# Designing a Nanobody Against a Phage Transcriptional Regulator

The target is a phage transcriptional regulator from Enterobacterales, and the binder is a nanobody.

Target sequence: MKHPAVERAIQIAGSQKSLAVAIGRPQSLISSWLNCKKKVSAKSVPEIVDLTNGEVLAHELRPDLPRVFPAPKD

Starting design, the first incumbent: QVQLVESGGGLVQAGGSLRLSCAASGSTDSILVMGWYRQAPGKERELVAAIFILSGRKYYADSVKGRFTISRDNAKNTVYLQMNSLKPEDTAVYYCAAFDWETEELYWGQGTQVTVSS

In silico complex, binder last:
């Protein structure tokens, strides 16, 4: 099972390694997010949103935190 | 643990302005997001505006876009909400909140009442 928002972020960055470098995290952590073995680190959420220029949204990365990362509308 | 102190609430006529302040103290190193939530009687607490501490990215609820501005003073660990063109519908208790990325908890202030009369 793959995390859909993480998968899109990897595609935009080009690879797991490229995403890892861009947000300053180990590639093994990216893999753990992608395979749903760990939740996306909340600290990395804004960095991924910025990296993808808003194509991947915060609430998609951490849907369990809707009070902090609400689904935007516009 | 972080402590949050709000100020600036009050009674104002429709069309008026208020500025809310929230000073953060204590353990602030892990705070990722600070923001303002509001709760009107009989309603759920809702996010009004938020600012991401590192990036400066801001979020606004659709109901306040163009009227409210969130800002931050990095030197003072203080977040402000400038509320312009106030409407009776904005009447609520406004809570400052801080999200700690390590604990993944929201920490709340005590709230400040904002009342907008028609």
């Amino acid at each position: 099972m793959k995390h859909p928002a993480v998968e899109r972020a990897i595609q935009i960055a080009g690879s797991q390694k490229s995403l890892a470098v861009a947000i300053g995290r180990p590639q093994s952590l990216i893999s753990s997010w992608l395979n749903c073995k760990k939740k996306v680190s909340a600290k990395s959420v804004p960095e991924i949103v910025d990296l993808t220029n808003g194509e991947v949204l915060a609430h998609e990365l951490r849907p369990d935190l809707p009070r902090v990362f609400p689904a935007p509308k516009d | 643990q972080v402590q949050l102190v709000e100020s600036g609430g009050g009674l104002v006529q429709a069309g008026g302005s208020l500025r809310l302040s929230c000073a953060a103290s204590g353990s602030t190193d892990s705070i990722l997001v600070m923001g303002w939530y509001r709760q009107a009687p009989g309603k759920e607490r809702e996010l009004v505006a938020a600012i991401f501490i590192l990036s400066g990215r801001k979020y606004y609820a659709d109901s306040v876009k163009g009227r409210f501005t969130i800002s931050r003073d990095n030197a003072k660990n203080t977040v402000y909400l400038q509320m312009n063109s106030l409407k009776p519908e904005d009447t609520a208790v406004y809570y400052c909140a801080a999200f700690d990325w390590e604990t993944e908890e929201l920490y709340w202030g005590q709230g400040t009442q904002v009342t907008v009369s028609s």

Every structure here is a computed model, and every verdict on binding is a prediction drawn from how that modelled interface scores, not a measurement.

## CDR2 and CDR3 together

What happens to binding if we go with R57K/F99I? In the incumbent, R57 in CDR2 forms a salt bridge with the target's D50, while F99 in CDR3 packs against the target's A42 and V68. Predicted binding gets much weaker, and the incumbent stays. The model finds no placement for the variant that it trusts, so there are no new contacts to read. Isoleucine is greasy but lacks the flat aromatic ring, which may matter here, though the pair alone can't tell us which mutation does the harm.

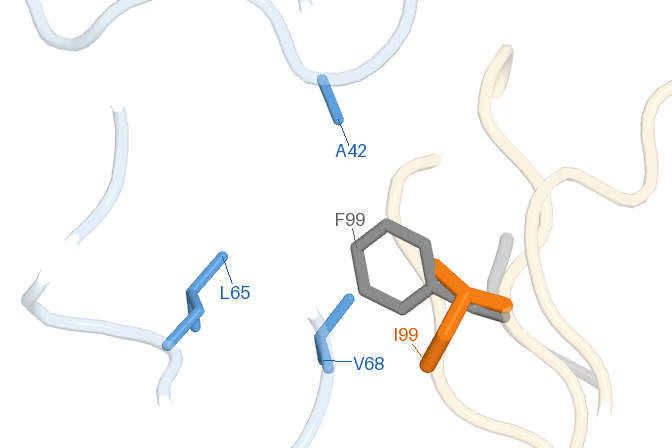
Close-up of F99I, with the old side chain in gray, the new one in orange and the target's A42, L65 and V68 in blue. Dashes in these pictures mark polar contacts in a single prediction; the description keeps to bonds found in a majority of the models.

If the Y59L/F99V variant were made, would it lose its grip on the target? Y59, in CDR2, only grazes the target's A58; F99 still packs on A42 and V68. Yes, its grip is predicted to loosen greatly, so the incumbent is kept. Again no reliable pose emerges. Valine is much smaller than phenylalanine and would probably fill less of the space beside A42 and V68, but Y59L changes at the same time and shares the suspicion.

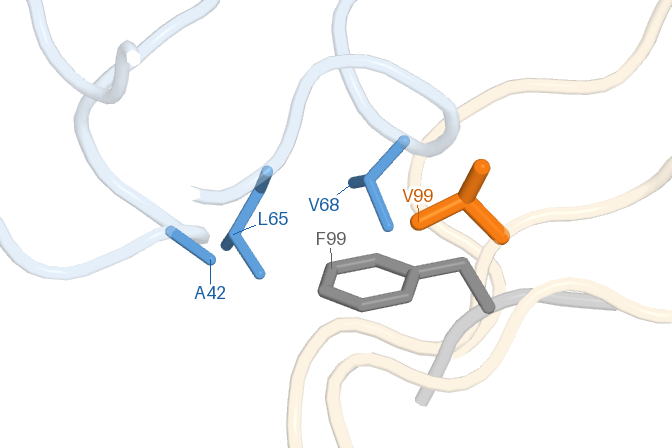
Close-up of F99V beside the target's A42, L65 and V68.

## CDR1 along the helix

How does L32W look for binding? L32 sits in CDR1 and packs on the target's A42, K43 and P46. Poor: predicted binding deteriorates sharply, and the incumbent holds its place. The model can't settle the variant against the target. Tryptophan is also hydrophobic, so greasiness alone isn't enough; its bulk is the likelier problem.

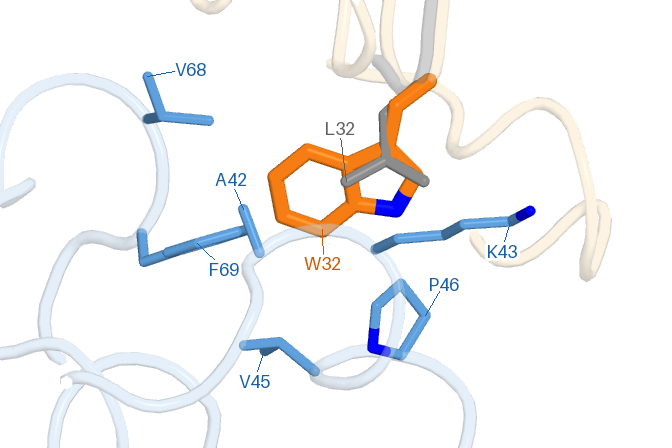
Close-up of L32W, laid onto the earlier design's pose, with the target's A42, K43, V45, P46, V68 and F69.

What happens to binding if we go with L32F/V33S? These are CDR1 neighbors: L32 covers A42, K43 and P46, and V33 packs on the target's V68. Binding is predicted to become far weaker, so nothing is carried forward. With no dependable pose, we can only infer. Phenylalanine is larger than leucine, and serine gives up valine's hydrophobic surface; either change, or both, could be to blame.

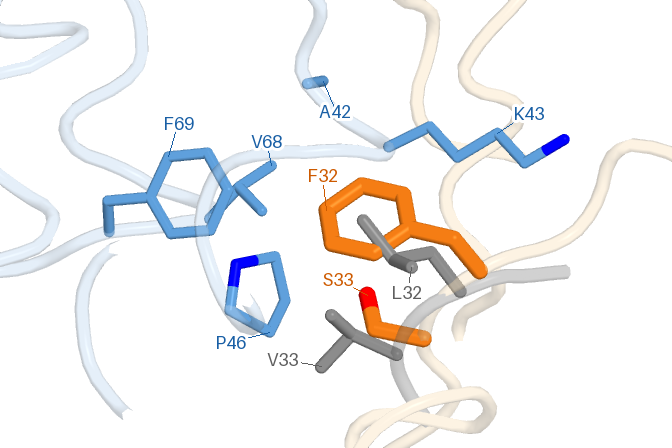
Close-up of L32F/V33S, with the target's A42, K43, P46, V68 and F69.

If the L32D variant were made, would it lose its grip? The same leucine, packed on the same three target residues, now becomes a small acid. Yes, by a wide margin in the prediction, and the incumbent remains. One might hope for attraction to K43, but the model offers no confident arrangement in which to see it. A charged group probably pays too much for sitting where leucine packs on A42 and P46.

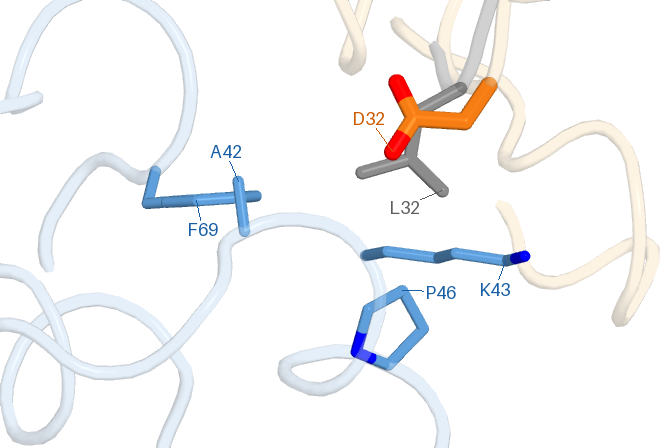
Close-up of L32D, laid onto the earlier design's pose, with the target's A42, K43, P46 and F69.

## Around V68

How does F99L look for binding? This time the CDR3 phenylalanine, packed on A42 and V68, changes alone. Poor; predicted binding falls steeply and the incumbent stands. The pose is again unresolved. Since leucine is hydrophobic too, the result suggests that this spot needs the phenylalanine ring, not just any oily side chain.

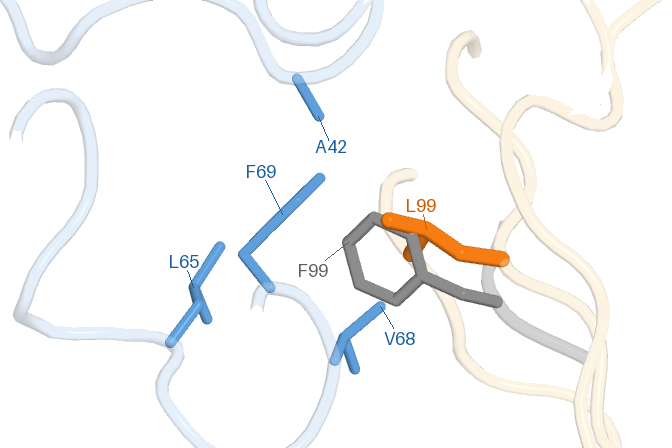
Close-up of F99L, with the target's A42, L65, V68 and F69.

What happens to binding if we go with V33R? V33 offers the target a single contact, its packing on V68. Binding is predicted to improve, and V33R becomes part of the new incumbent. R33 still packs on V68 and adds a hydrogen bond to that residue's backbone. The likely reason is that arginine's long chain keeps the hydrophobic contact while its polar end finds a partner.

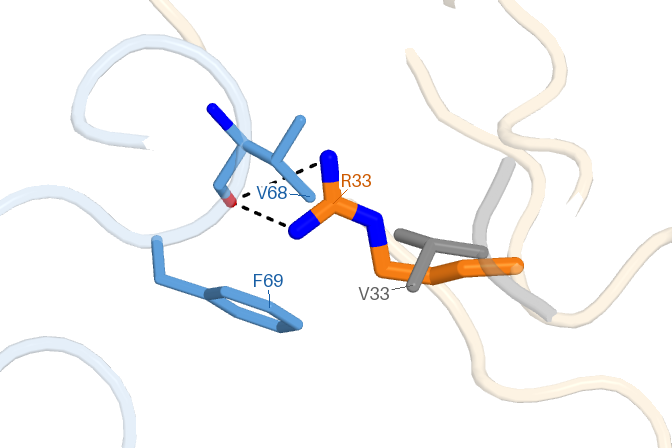
Close-up of V33R, with the target's V68 and F69.

## From CDR1 across to CDR3

If the L32R variant were made, would it lose its grip? Arginine now goes in next door, at L32, which in this incumbent packs on K43 and P46. Yes, the predicted loss is large, and the incumbent is unchanged. No trustworthy pose shows where R32 would go. Placing a positive charge near the target's K43, also positive, is a plausible cause, along with the loss of leucine's compact packing.

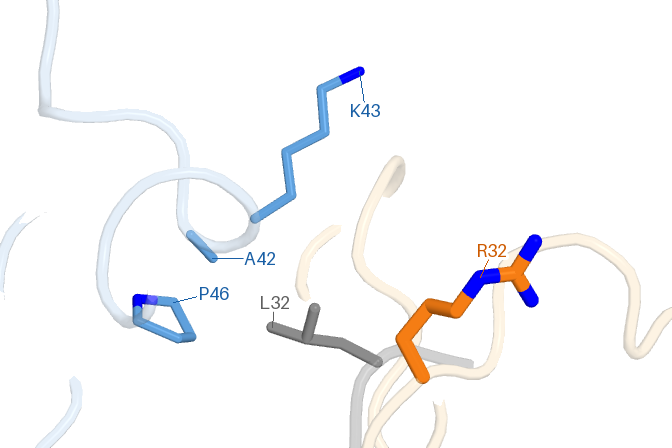
Close-up of L32R, with the target's A42, K43 and P46.

How does Y59Q/E104F look for binding? Y59 touches the target only lightly, now at P70. E104, in CDR3, forms a salt bridge with the target's R62, although it also lies near D64, which carries the same negative charge. Poor: the prediction drops heavily, and neither mutation is kept. The model has no firm pose to show. Phenylalanine can't form a salt bridge with R62, which may be the main cost, but the pair leaves Y59Q's share unknown.

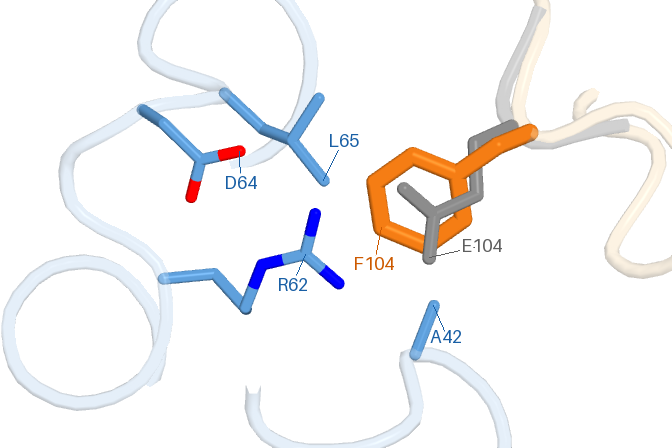
Close-up of E104F, laid onto the earlier design's pose, with the target's A42, R62, D64 and L65.

What happens to binding if we go with W101E/T103D? Both positions are in CDR3. W101 packs on the target's A42 and K43; T103 has no steady contact with the target. Binding is predicted to improve by a large step, and both mutations enter the incumbent. Yet E101 makes only slight contact with K43, and D103 still has no steady partner. Elsewhere, L32 gains A42 but gives up P46, and F99 adds packing on L65. Two new negative charges near a positive lysine may help, but these contacts don't fully explain so large a gain, nor do they divide the credit.

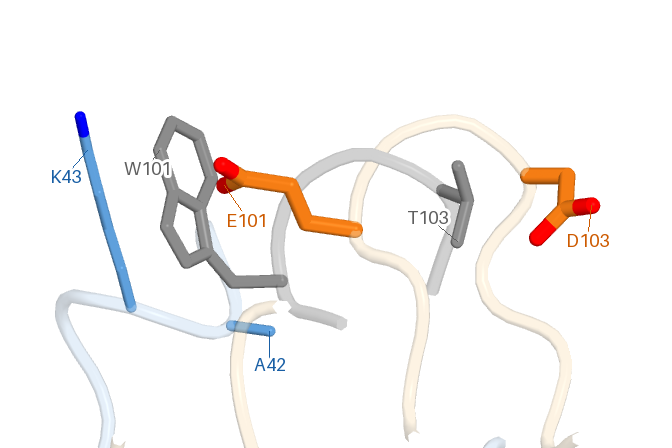
Close-up of W101E/T103D, with the target's A42 and K43.

## CDR2 beside D50

If the R57K variant were made, would it lose its grip? We met this mutation earlier, paired with F99I; now it stands alone. R57 packs on P46 and bridges to D50. No, its grip is predicted to tighten, and K57 joins the incumbent. The lysine packs on P46, E47 and D50 and forms salt bridges with both acids. A positive charge shared between two negative ones is a reasonable explanation.

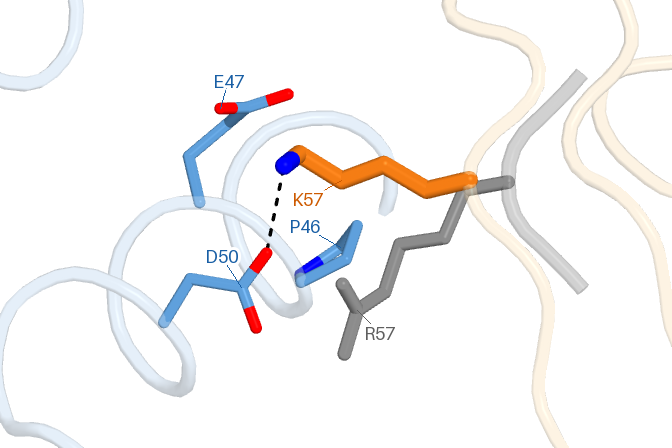
Close-up of R57K, with the target's P46, E47 and D50.

How does K57F look for binding? It removes the charge that has just been bridging E47 and D50. Unremarkable: predicted binding is about the same, so the incumbent keeps its lysine. F57 still packs on P46, E47 and D50, without the salt bridges. Perhaps the ring's packing makes up for the lost charge, which would mean that charge is useful here but not the only solution.

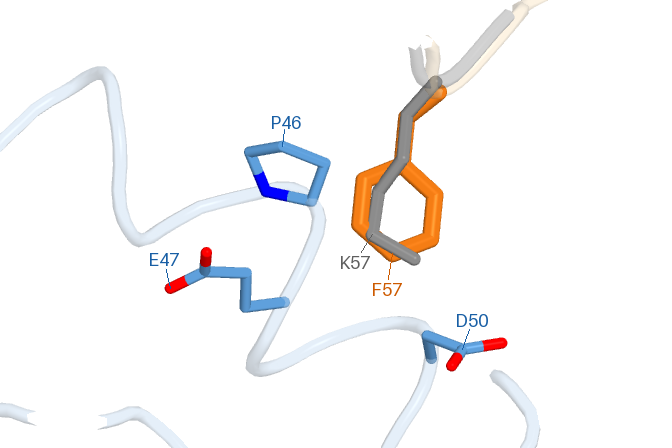
Close-up of K57F, with the target's P46, E47 and D50.

What happens to binding if we go with K57H/F99E? K57 has the contacts just described, and F99 packs on A42 and V68. Binding is predicted to weaken greatly, leaving the incumbent in place. No pose can be relied on. Glutamate brings charge to a spot where phenylalanine meets hydrophobic residues, a likely penalty, though K57H can't be cleared.

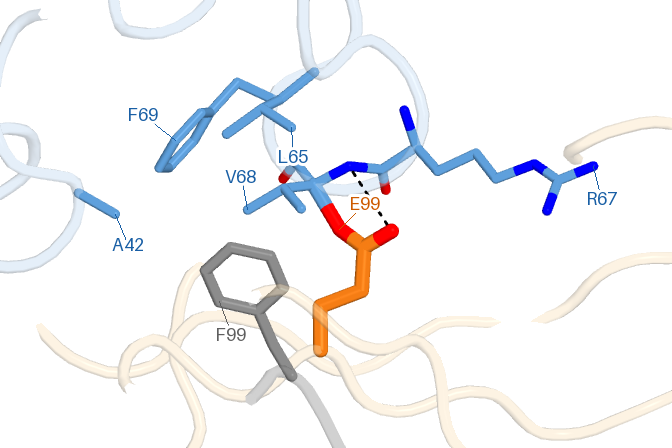
Close-up of F99E, with the target's A42, L65, R67, V68 and F69.

## CDR3 and its neighbor in CDR1

If the E104Q variant were made, would it lose its grip? Glutamine is nearly the same size as glutamate but neutral, so this is a clean question about the charge facing R62, with D64 close by. Yes, its predicted grip loosens severely, and E104 stays. The variant's pose is uncertain, but losing the salt bridge to R62 seems to cost more than easing the repulsion from D64 repays.

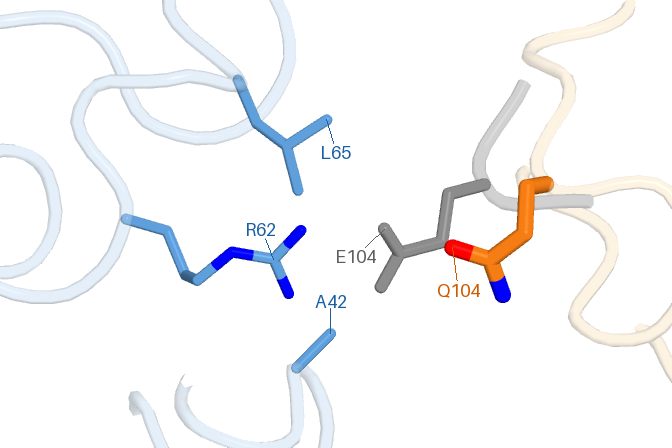
Close-up of E104Q, laid onto the earlier design's pose, with the target's A42, R62 and L65.

How does L106P look for binding? L106, late in CDR3, packs on the target's R67 and V68. Poor; the predicted decline is large, and the incumbent is retained. The model gives no clear placement. Proline is rigid and may disturb the loop's shape as well as replace leucine's packing.

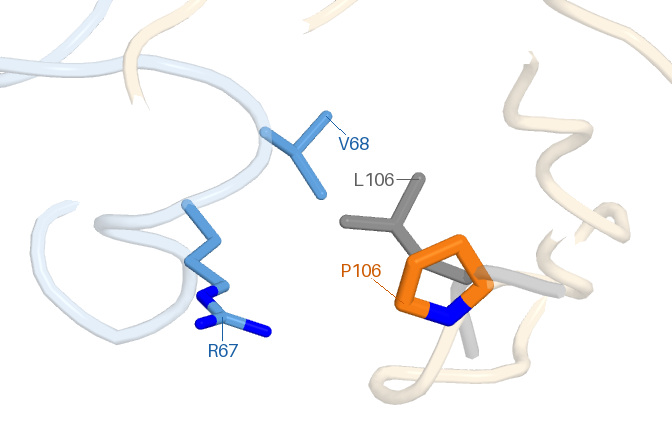
Close-up of L106P, laid onto the earlier design's pose, with the target's R67 and V68.

What happens to binding if we go with L32Y/E101Y? L32 packs on A42 and K43, while E101 just brushes K43. Binding is predicted to be far weaker, and the incumbent survives. Without a settled pose, the blame can't be divided. Tyrosine is bulkier than leucine at 32, and at 101 it removes a negative charge near K43.

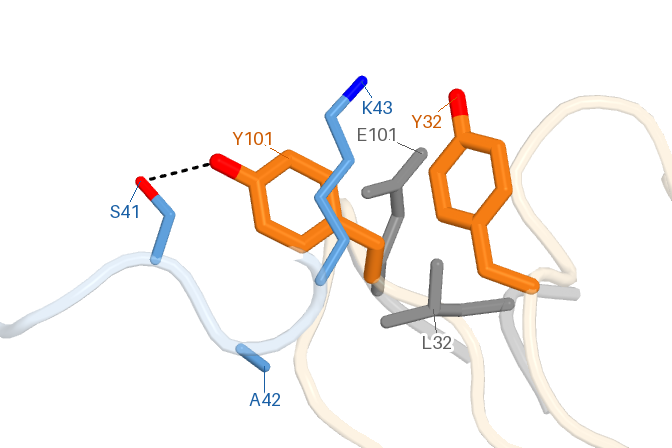
Close-up of L32Y/E101Y, with the target's S41, A42 and K43.

So which design finishes as the overall best? It is the incumbent carrying V33R, W101E, T103D and R57K, predicted to bind far better than the starting design.

Final design: QVQLVESGGGLVQAGGSLRLSCAASGSTDSILRMGWYRQAPGKERELVAAIFILSGKKYYADSVKGRFTISRDNAKNTVYLQMNSLKPEDTAVYYCAAFDEEDEELYWGQGTQVTVSS

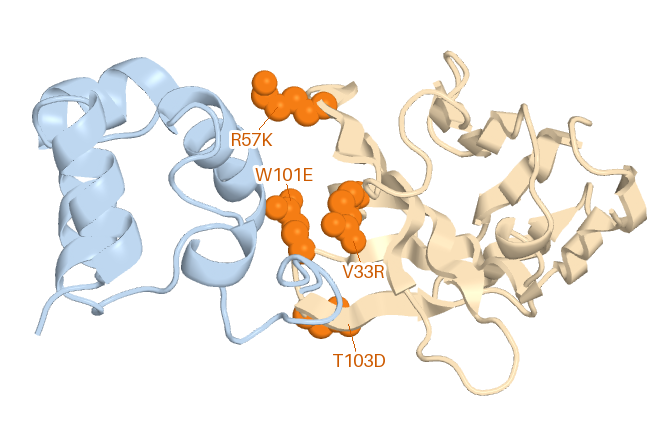
The whole final complex, with the target in pale blue, the binder in pale orange and the side chains that differ from the start as orange spheres.

## What this target wants from a binder

What do the predictions favor? At 32, keep leucine against A42 and K43: larger aromatic, acidic and basic replacements all fare badly, though the phenylalanine and tyrosine trials each included a second mutation. At 99, keep phenylalanine against A42 and V68. Leucine fails there alone, and isoleucine, valine and glutamate fail in company.

At 33, a long side chain that can both pack on V68 and hydrogen-bond to its backbone is favored. At 104, keep the negative charge for R62; the glutamine result makes that case most cleanly. At 106, leucine suits R67 and V68, and proline is best avoided.

Position 57 is more forgiving. Lysine suits the acidic pair E47 and D50, but phenylalanine is predicted to do about as well. At 101 and 103, the acidic pair is favored over tryptophan and threonine, with the reason still open and the two contributions never separated.